Target, an AraC-family helix-turn-helix regulatory protein from Mycobacteriales: MAGVAGAPVAVPFLHGRPGGLLRLQVPVARRTLWDDAIRSIETELTGRLAGYRQAALAHLTLLLIDLARLADDVVADLRRSGEPLLAEVFAVIDRRHAEPLSLRDVARELGMTPGHLTTVVRRRTGRTVGEWIMERRMAEARGLLADTDLPVSEVARRVGVGDPGYFSRLFGRIHGASPRQWRELSRL

Starting binder, a 65-residue miniprotein: DRRRRRRRRIELVLFRGLRQAARYAAAHGLDEEARAYLEAARGLSFFVDDDDEYVVTLFDFPVDR

Co-folded model of the target and the binder:
Amino acid sequence: MAGVAGAPVAVPFLHGRPGGLLRLQVPVARRTLWDDAIRSIETELTGRLAGYRQAALAHLTLLLIDLARLADDVVADLRRSGEPLLAEVFAVIDRRHAEPLSLRDVARELGMTPGHLTTVVRRRTGRTVGEWIMERRMAEARGLLADTDLPVSEVARRVGVGDPGYFSRLFGRIHGASPRQWRELSRL
Amino acid sequence: DRRRRRRRRIELVLFRGLRQAARYAAAHGLDEEARAYLEAARGLSFFVDDDDEYVVTLFDFPVDR
Repeated sequence: MAGVAGAPVAVPFLHGRPGGLLRLQVPVARRTLWDDAIRSIETELTGRLAGYRQAALAHLTLLLIDLARLADDVVADLRRSGEPLLAEVFAVIDRRHAEPLSLRDVARELGMTPGHLTTVVRRRTGRTVGEWIMERRMAEARGLLADTDLPVSEVARRVGVGDPGYFSRLFGRIHGASPRQWRELSRL
Repeated sequence: DRRRRRRRRIELVLFRGLRQAARYAAAHGLDEEARAYLEAARGLSFFVDDDDEYVVTLFDFPVDR
């Protein structure tokens, strides 16, 4: 049973990755698998019938295997295509997201004009540098809320969003749950 | 909007799922697996793009963050 749940081997993209961001788009052909698995996980976590943890884990494992296969394909393509600029951009964001950080700051560090950087990042990722900075901050916030008892105001400060009120509204808009609700739901 | 609801549902469901997997693994003495599930919960973001396609992003986080 634990061996079936041995997802760490099946999720190699979580270890030894180059710094920065990896973006994976699930192929249309795989959408039904993802829809069904996500719905099943939600059903199990809500209903909590006998064996629900194992059932949820089984569905999650299938998704993680599918994700690992997608990650392997994308990494191979990136090595061939040579996308060092995007890797550098996301490395800067990962390192500096908790500080005051703007498009201009990222562009300056990389020796580029802000206009050129915006064009490249938006074309290649569908999002602006500012949007990626905020996404990185939200990723950190989700973890801090789940793993610590830090006040929401402290979480906001640590992730680089200075105004706790703005942080809470933005977090709620993105996730459909307030930071407090997220913390509570994450611990169930 | 339906897309925003799907993002909300997906992100929360998978985050909770990964943390439940970690608890299950830890309860059975599988500490490395538990850490991997928690690392995935920290590093993965799930959303639906403008074309209603699943998009998964991964930030490469240090384990001890």

The binder's first helix lies against target helices bearing Ile38, Arg142 and Trp182, while its second strand pairs with the target's backbone from Gly20 to Val26. Nothing here is measured: structures and outcomes alike are computed predictions. Substitutions are always in the binder, and the partners they contact belong to the target. The parent sequence is the best design so far.

Is the binder improved by Y24K/D52E/R65G? Tyr24, in the first helix, touches Leu57 and hydrogen-bonds to Gln54. Asp52's backbone bonds to Arg31, and Arg65 sits near the like-charged Arg136.

Prediction: It appears not; binding worsens greatly. No reliable pose emerges, so contacts cannot identify the cause.

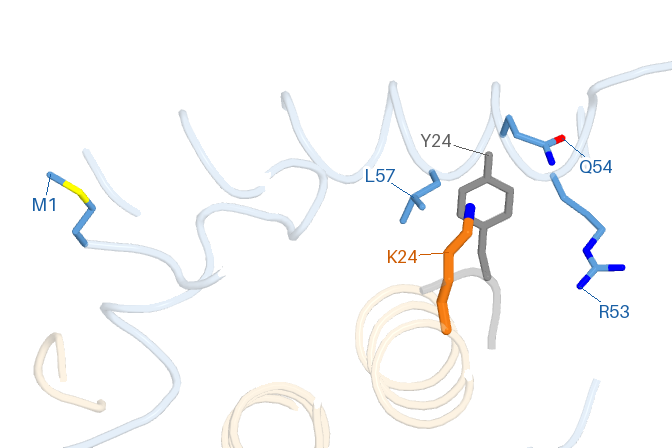
Y24K beside target Arg53, Gln54 and Leu57, with the old side chain gray, the new one orange and target residues blue. Throughout, dashed lines are the polar contacts of just the one model drawn; some don't hold up in repeat predictions, and the text doesn't count them.

Should Q20L/L58Y/D60P bind more strongly? Gln20 hydrogen-bonds to Arg53 and Leu188. On the second strand, Leu58 rests against Phe13, Leu14 and Leu22, and Asp60 pairs with Gly20.

Prediction: No, it appears comparable. Leu20 touches Arg53, Tyr58 keeps its backbone pairing, and Pro60, lacking an amide hydrogen, only rests on Gly20. The lost hydrogen bonds seem dispensable or compensated.

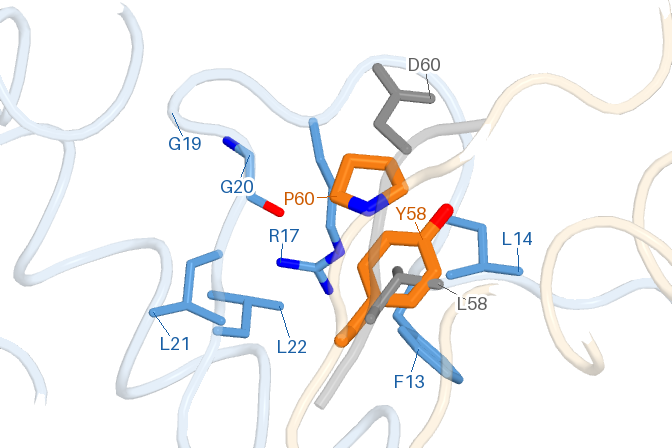
L58Y/D60P near target Phe13, Leu14, Gly20 and Leu22.

Does R16Q/E39M/F46K outperform the parent sequence? Arg16 lies against Leu45 and Leu185, Glu39 grazes the target, and first-strand Phe46 meets Trp34.

Prediction: No, it underperforms. Gln16 leaves Leu45, Met39 finds no stable partner, and Lys46 moves to Ile174 and His175. Lost hydrophobic packing may contribute, as may a broken salt bridge from binder Glu11 to Arg142.

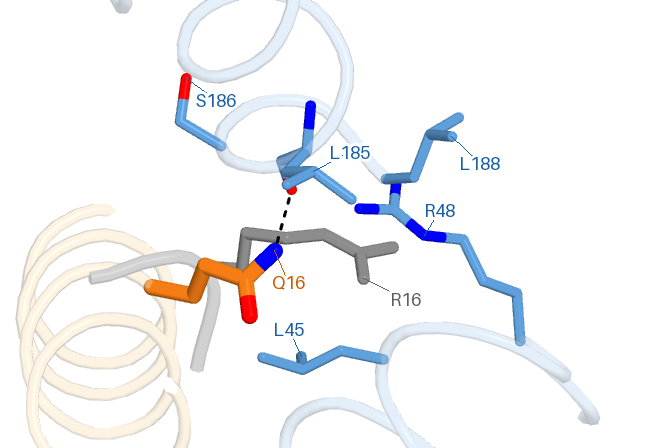
R16Q near target Leu45, Arg48 and Leu185.

Would F15W/Y37F/R42E tend to improve or spoil binding? Phe15 sits among Arg142, Ala146, Trp182 and Ser186. In the second helix, Tyr37 touches Ala7, Leu57 and Leu64, while Arg42 brushes Ala139 and Asp147.

Prediction: It tends to spoil it. Trp15 keeps the same partners, Phe37 loses Ala7, and Glu11's salt bridge breaks. Putting glutamate near the acidic Asp147 may also be unfavorable.

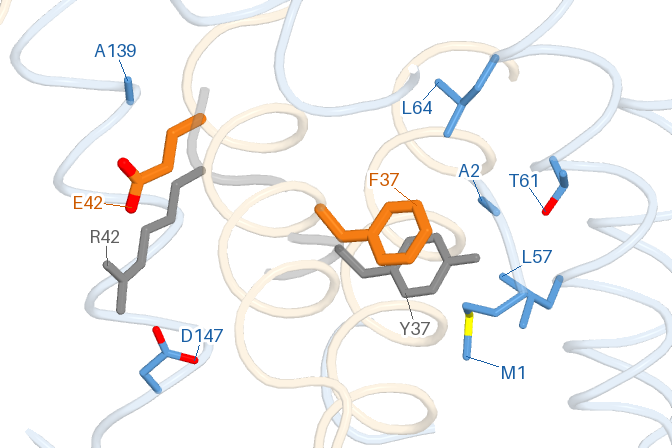
Y37F/R42E near target Leu57, Leu64, Ala139 and Asp147.

Should R8I/L14M/Y37R bind worse than the parent sequence? Arg8 lies on His175 and Gly176, Leu14 on Ile38, and Tyr37 on Ala7, Leu57 and Leu64.

Prediction: Yes, far worse, with no dependable pose. A charge among leucines is a plausible cause, though not isolated here.

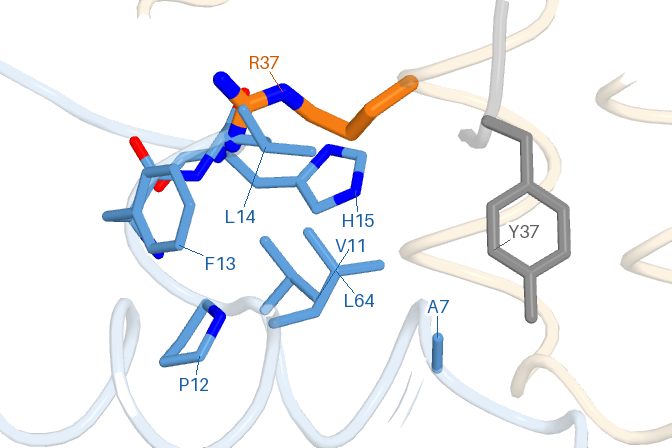
Y37R laid onto the parent's pose, near target Ala7, Phe13, Leu14 and Leu64.

Is R16I/Y54F/F59M worth making? Arg16 touches Leu45 and Leu185, and Phe59 touches Leu21, Glu135 and Arg136. Second-strand Tyr54 nestles among Val26, Arg31, Trp34, Asp35 and Ile38, hydrogen-bonding to Asp35.

Prediction: Probably not; binding falls steeply. Ile16 retains only Leu185, and Met59 shifts toward Phe90 and Trp132. Phe54 loses Trp34, Asp35 and Ile38, suggesting that the hydroxyl helps seat the ring.

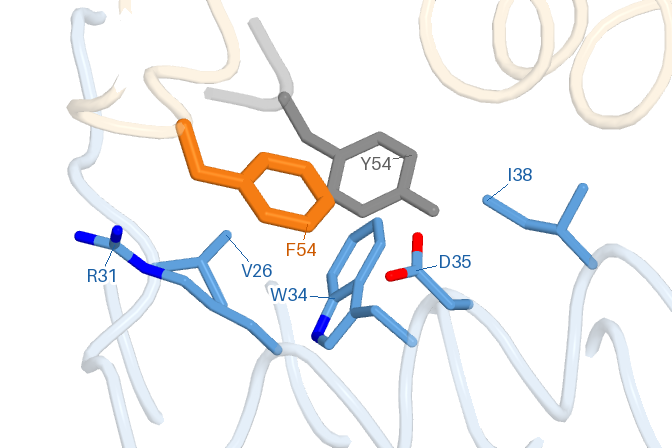
Y54F among target Val26, Arg31, Trp34, Asp35 and Ile38.

Is the binder improved by D60L? Asp60 touches Arg17 and Gly19 and pairs with Gly20.

Prediction: It appears not; binding worsens. Leu60 keeps the pairing and reaches Leu22, but Glu11's salt bridge disappears. Since the proline variant held level, a simple need for negative charge is unlikely, and the local contacts leave the loss unexplained.

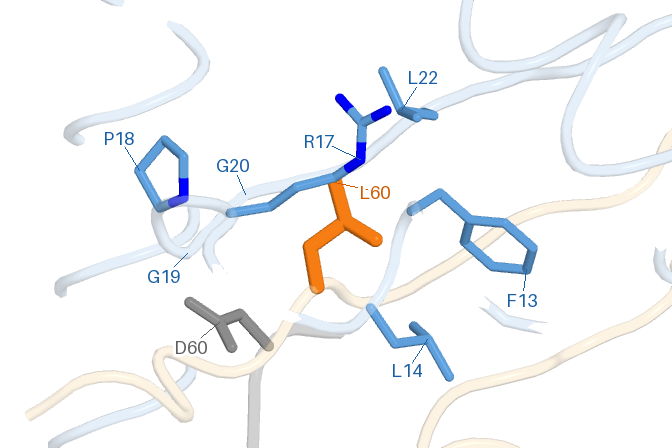
D60L near target Arg17, Gly19, Gly20 and Leu22.

Should L18A bind more strongly? Leu18, in the first helix, meets Leu60 and Leu64.

Prediction: No, it appears comparable. Ala18 only grazes Leu60, while binder Gln20 picks up Tyr52. This hydrophobic contact apparently contributes little, or is readily offset.

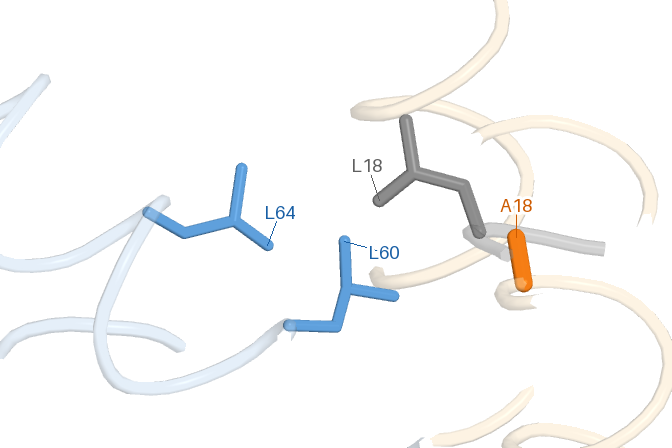
L18A facing target Leu60 and Leu64.

Does T57I outperform the parent sequence? Thr57, on the second strand, touches Leu21, Arg23 and Trp132.

Prediction: Yes, it outperforms, and becomes the parent sequence. Ile57 lies against Leu21 and Trp132. It keeps threonine's strand-friendly branching while shedding the hydroxyl, which probably suits these nonpolar neighbors.

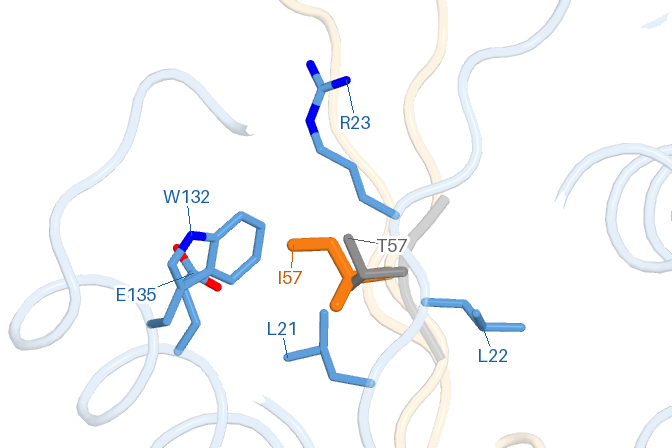
T57I beside target Leu21, Arg23 and Trp132.

Would L14M/L30E/L44T tend to improve or spoil binding? Leu14 touches Ile38, loop residue Leu30 has no steady partner, and first-strand Leu44 touches Leu67.

Prediction: It tends to improve it, and all three substitutions join the parent sequence. Met14 spans Ile38 and Leu63, Thr44's backbone bonds to Arg142, and Glu30 stays free. Methionine's reach may help, though the credit cannot be divided. Its presence in the earlier R8I/L14M/Y37R variant points suspicion at the other two substitutions there.

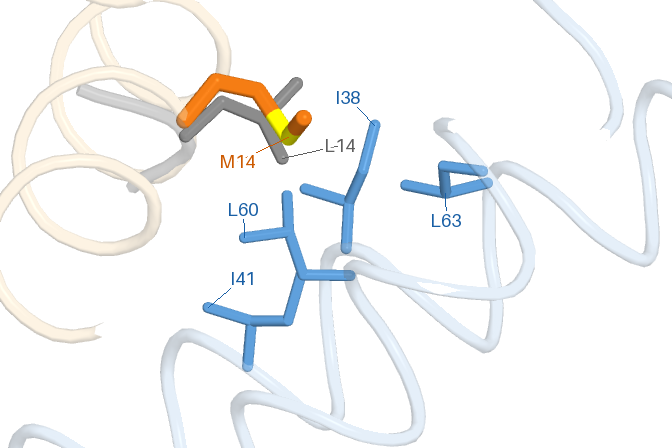
L14M near target Ile38, Ile41, Leu60 and Leu63.

Should Y54A bind worse than the parent sequence? Tyr54 pairs with Val26, lies against Arg31, Trp34 and Ile38, and hydrogen-bonds to Asp35.

Prediction: Yes, far worse. Ala54 retains only Val26, backbone pairing included. This lone substitution implicates the side chain, which probably ties the strand to the neighboring target helix.

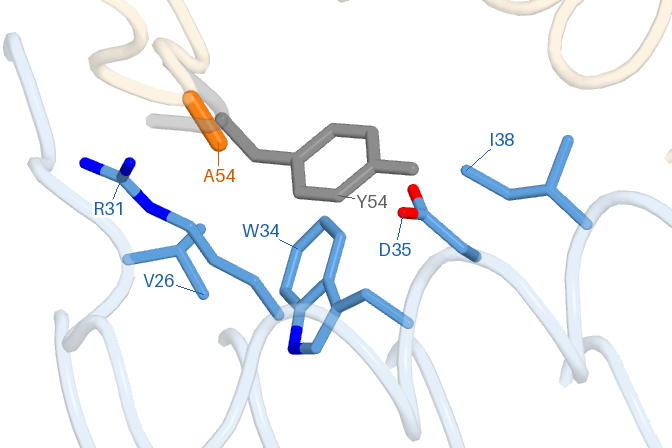
Y54A among target Val26, Arg31, Trp34, Asp35 and Ile38.

Is L18F/L58H/D64E worth making? Leu18 meets Leu60 and Leu64, Leu58 now touches Phe13, Leu22 and Leu24, and Asp64 has no steady partner.

Prediction: Probably not; binding falls. Phe18 keeps both leucines and Glu64 stays free. His58 still pairs with the strand but trades packing on Leu22 and Leu24 for Leu14. Its polar ring may suit this greasy patch poorly.

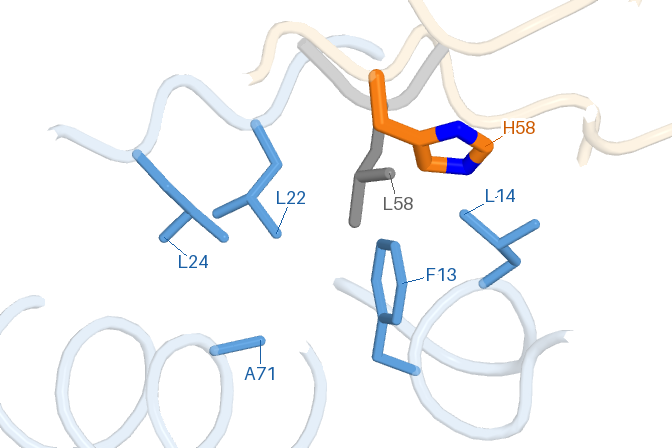
L58H near target Phe13, Leu14, Leu22 and Leu24.

Is the binder improved by E32A/D52T/L58H? Glu32 makes no lasting contact, Asp52 brushes Arg31, and Leu58 occupies the same hydrophobic patch.

Prediction: It appears not; binding worsens. Ala32 stays free, Thr52's backbone bonds to Arg31, and His58 shifts as before. Both histidine variants also break binder Arg7's salt bridge to Glu135. The repetition casts suspicion on histidine without isolating it.

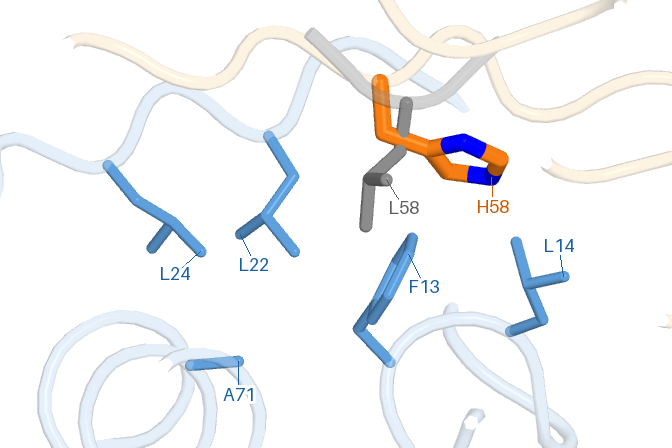
L58H with target Phe13, Leu14, Leu22, Leu24 and Ala71.

Should D52T/E53W/D64E bind more strongly? Asp52 brushes Arg31, Asp64 is free, and second-strand Glu53 touches Val28 and forms a salt bridge with Arg31.

Prediction: No, it appears to bind more weakly. Thr52 and Glu64 add no contacts, while Trp53 lies on Gln25 and Arg31. That packing probably fails to replace the charge pair.

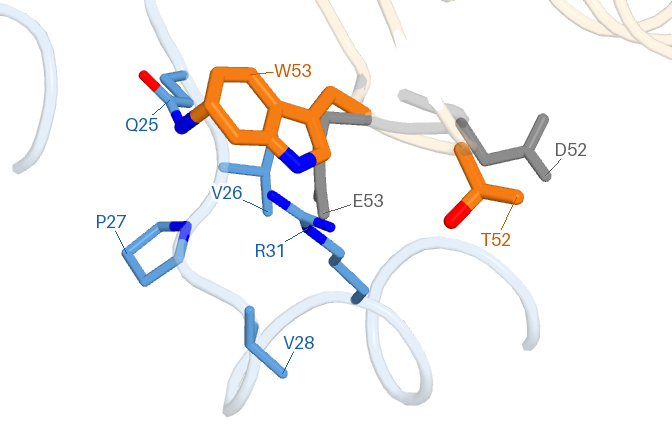
E53W/D52T near target Gln25, Val28 and Arg31.

Does F15E outperform the parent sequence? Phe15 touches Arg142, Ala146, Trp182 and Ser186.

Prediction: No, they perform alike. Glu15 keeps Trp182 and Ser186 and forms no salt bridge with Arg142. Despite its many neighbors, the ring seems dispensable.

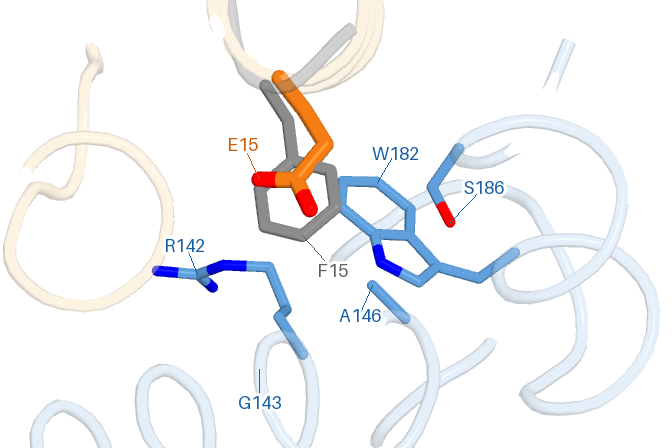
F15E among target Arg142, Ala146, Trp182 and Ser186.

Would E53L/Y54Q/L58E tend to improve or spoil binding? Glu53 pairs its charge with Arg31, Tyr54 lies by Trp34 and Asp35, and Leu58 by Phe13, Leu22 and Leu24.

Prediction: It tends to spoil it severely. The pose shifts: Leu53 takes over the pairing with Val26, Gln54 turns to Arg23 and Gln25, and Glu58 forms a salt bridge with Arg136. The strand apparently slips out of register once its nonpolar anchors become polar.

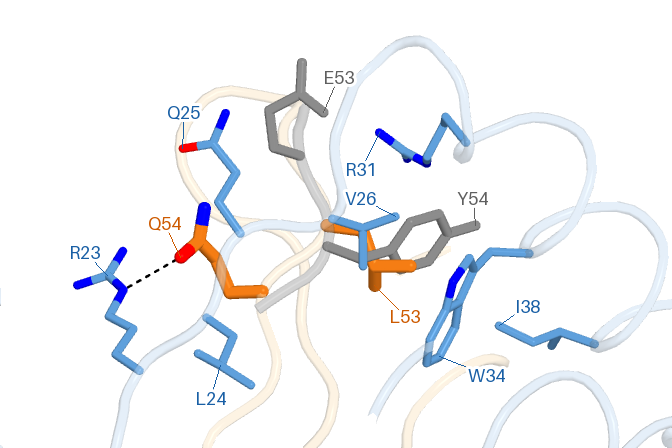
Y54Q/E53L near target Arg23, Gln25, Val26, Arg31 and Trp34.

Should R19K/A36L/V55K bind worse than the parent sequence? Arg19 touches Ala146, bonds to Ser186's backbone and forms a salt bridge with Asp147. Ala36 touches Leu14, and Val55 touches Arg23.

Prediction: Yes, worse. Lys19 keeps only the salt bridge, Leu36 moves to His15, and Lys55 to Gln25. Arginine's broader hydrogen-bonding head may be missed, though any of the three could contribute.

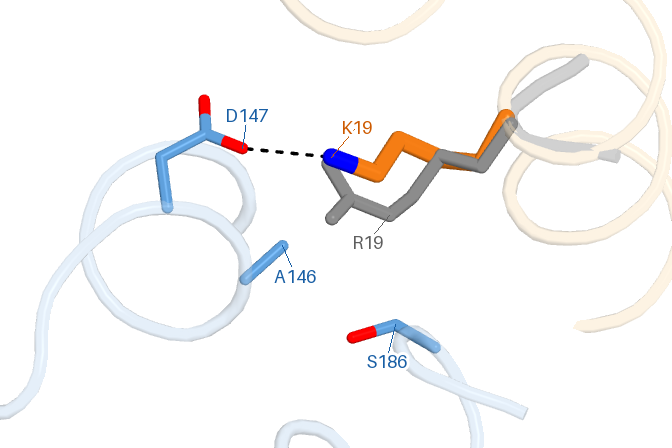
R19K near target Ala146, Asp147 and Ser186.

The best design carries L14M/L30E/L44T/T57I and is predicted to bind far better than the starting binder, with a confidently modelled interface: DRRRRRRRRIELVMFRGLRQAARYAAAHGEDEEARAYLEAARGTSFFVDDDDEYVVILFDFPVDR

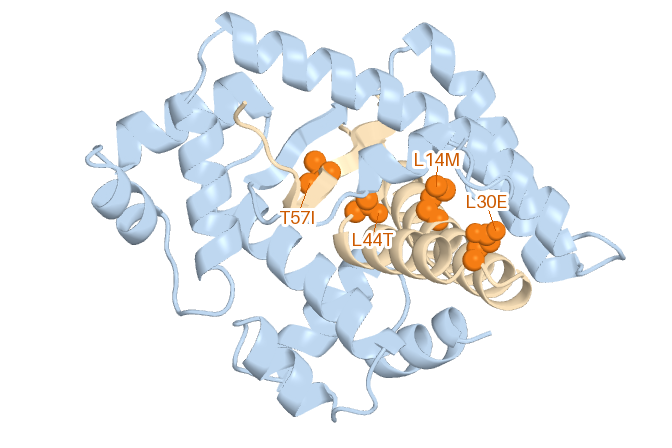
The final complex, with the target pale blue, the binder pale orange and the substituted side chains as orange spheres.

What does this target want? The predictions favor a strand paired along its Gly20–Val26 edge, anchored by binder Tyr54, whose ring meets Trp34 and whose hydroxyl can reach Asp35. They favor isoleucine at binder position 57, against Leu21 and Trp132, and a large, mostly nonpolar side chain at 58.

With less certainty, since the evidence comes from combined substitutions, they favor binder Met14 against Ile38 and Leu63, alongside Glu30 and Thr44, and keeping Arg16, Arg19, Tyr24, Tyr37 and Glu53. Losing the salt bridge from binder Glu11 to Arg142 repeatedly accompanies weaker predicted binding. Binder positions 15 and 18 look tolerant. The predictions argue against shrinking Tyr54, placing leucine at 60 and, more tentatively, putting histidine or glutamate at 58.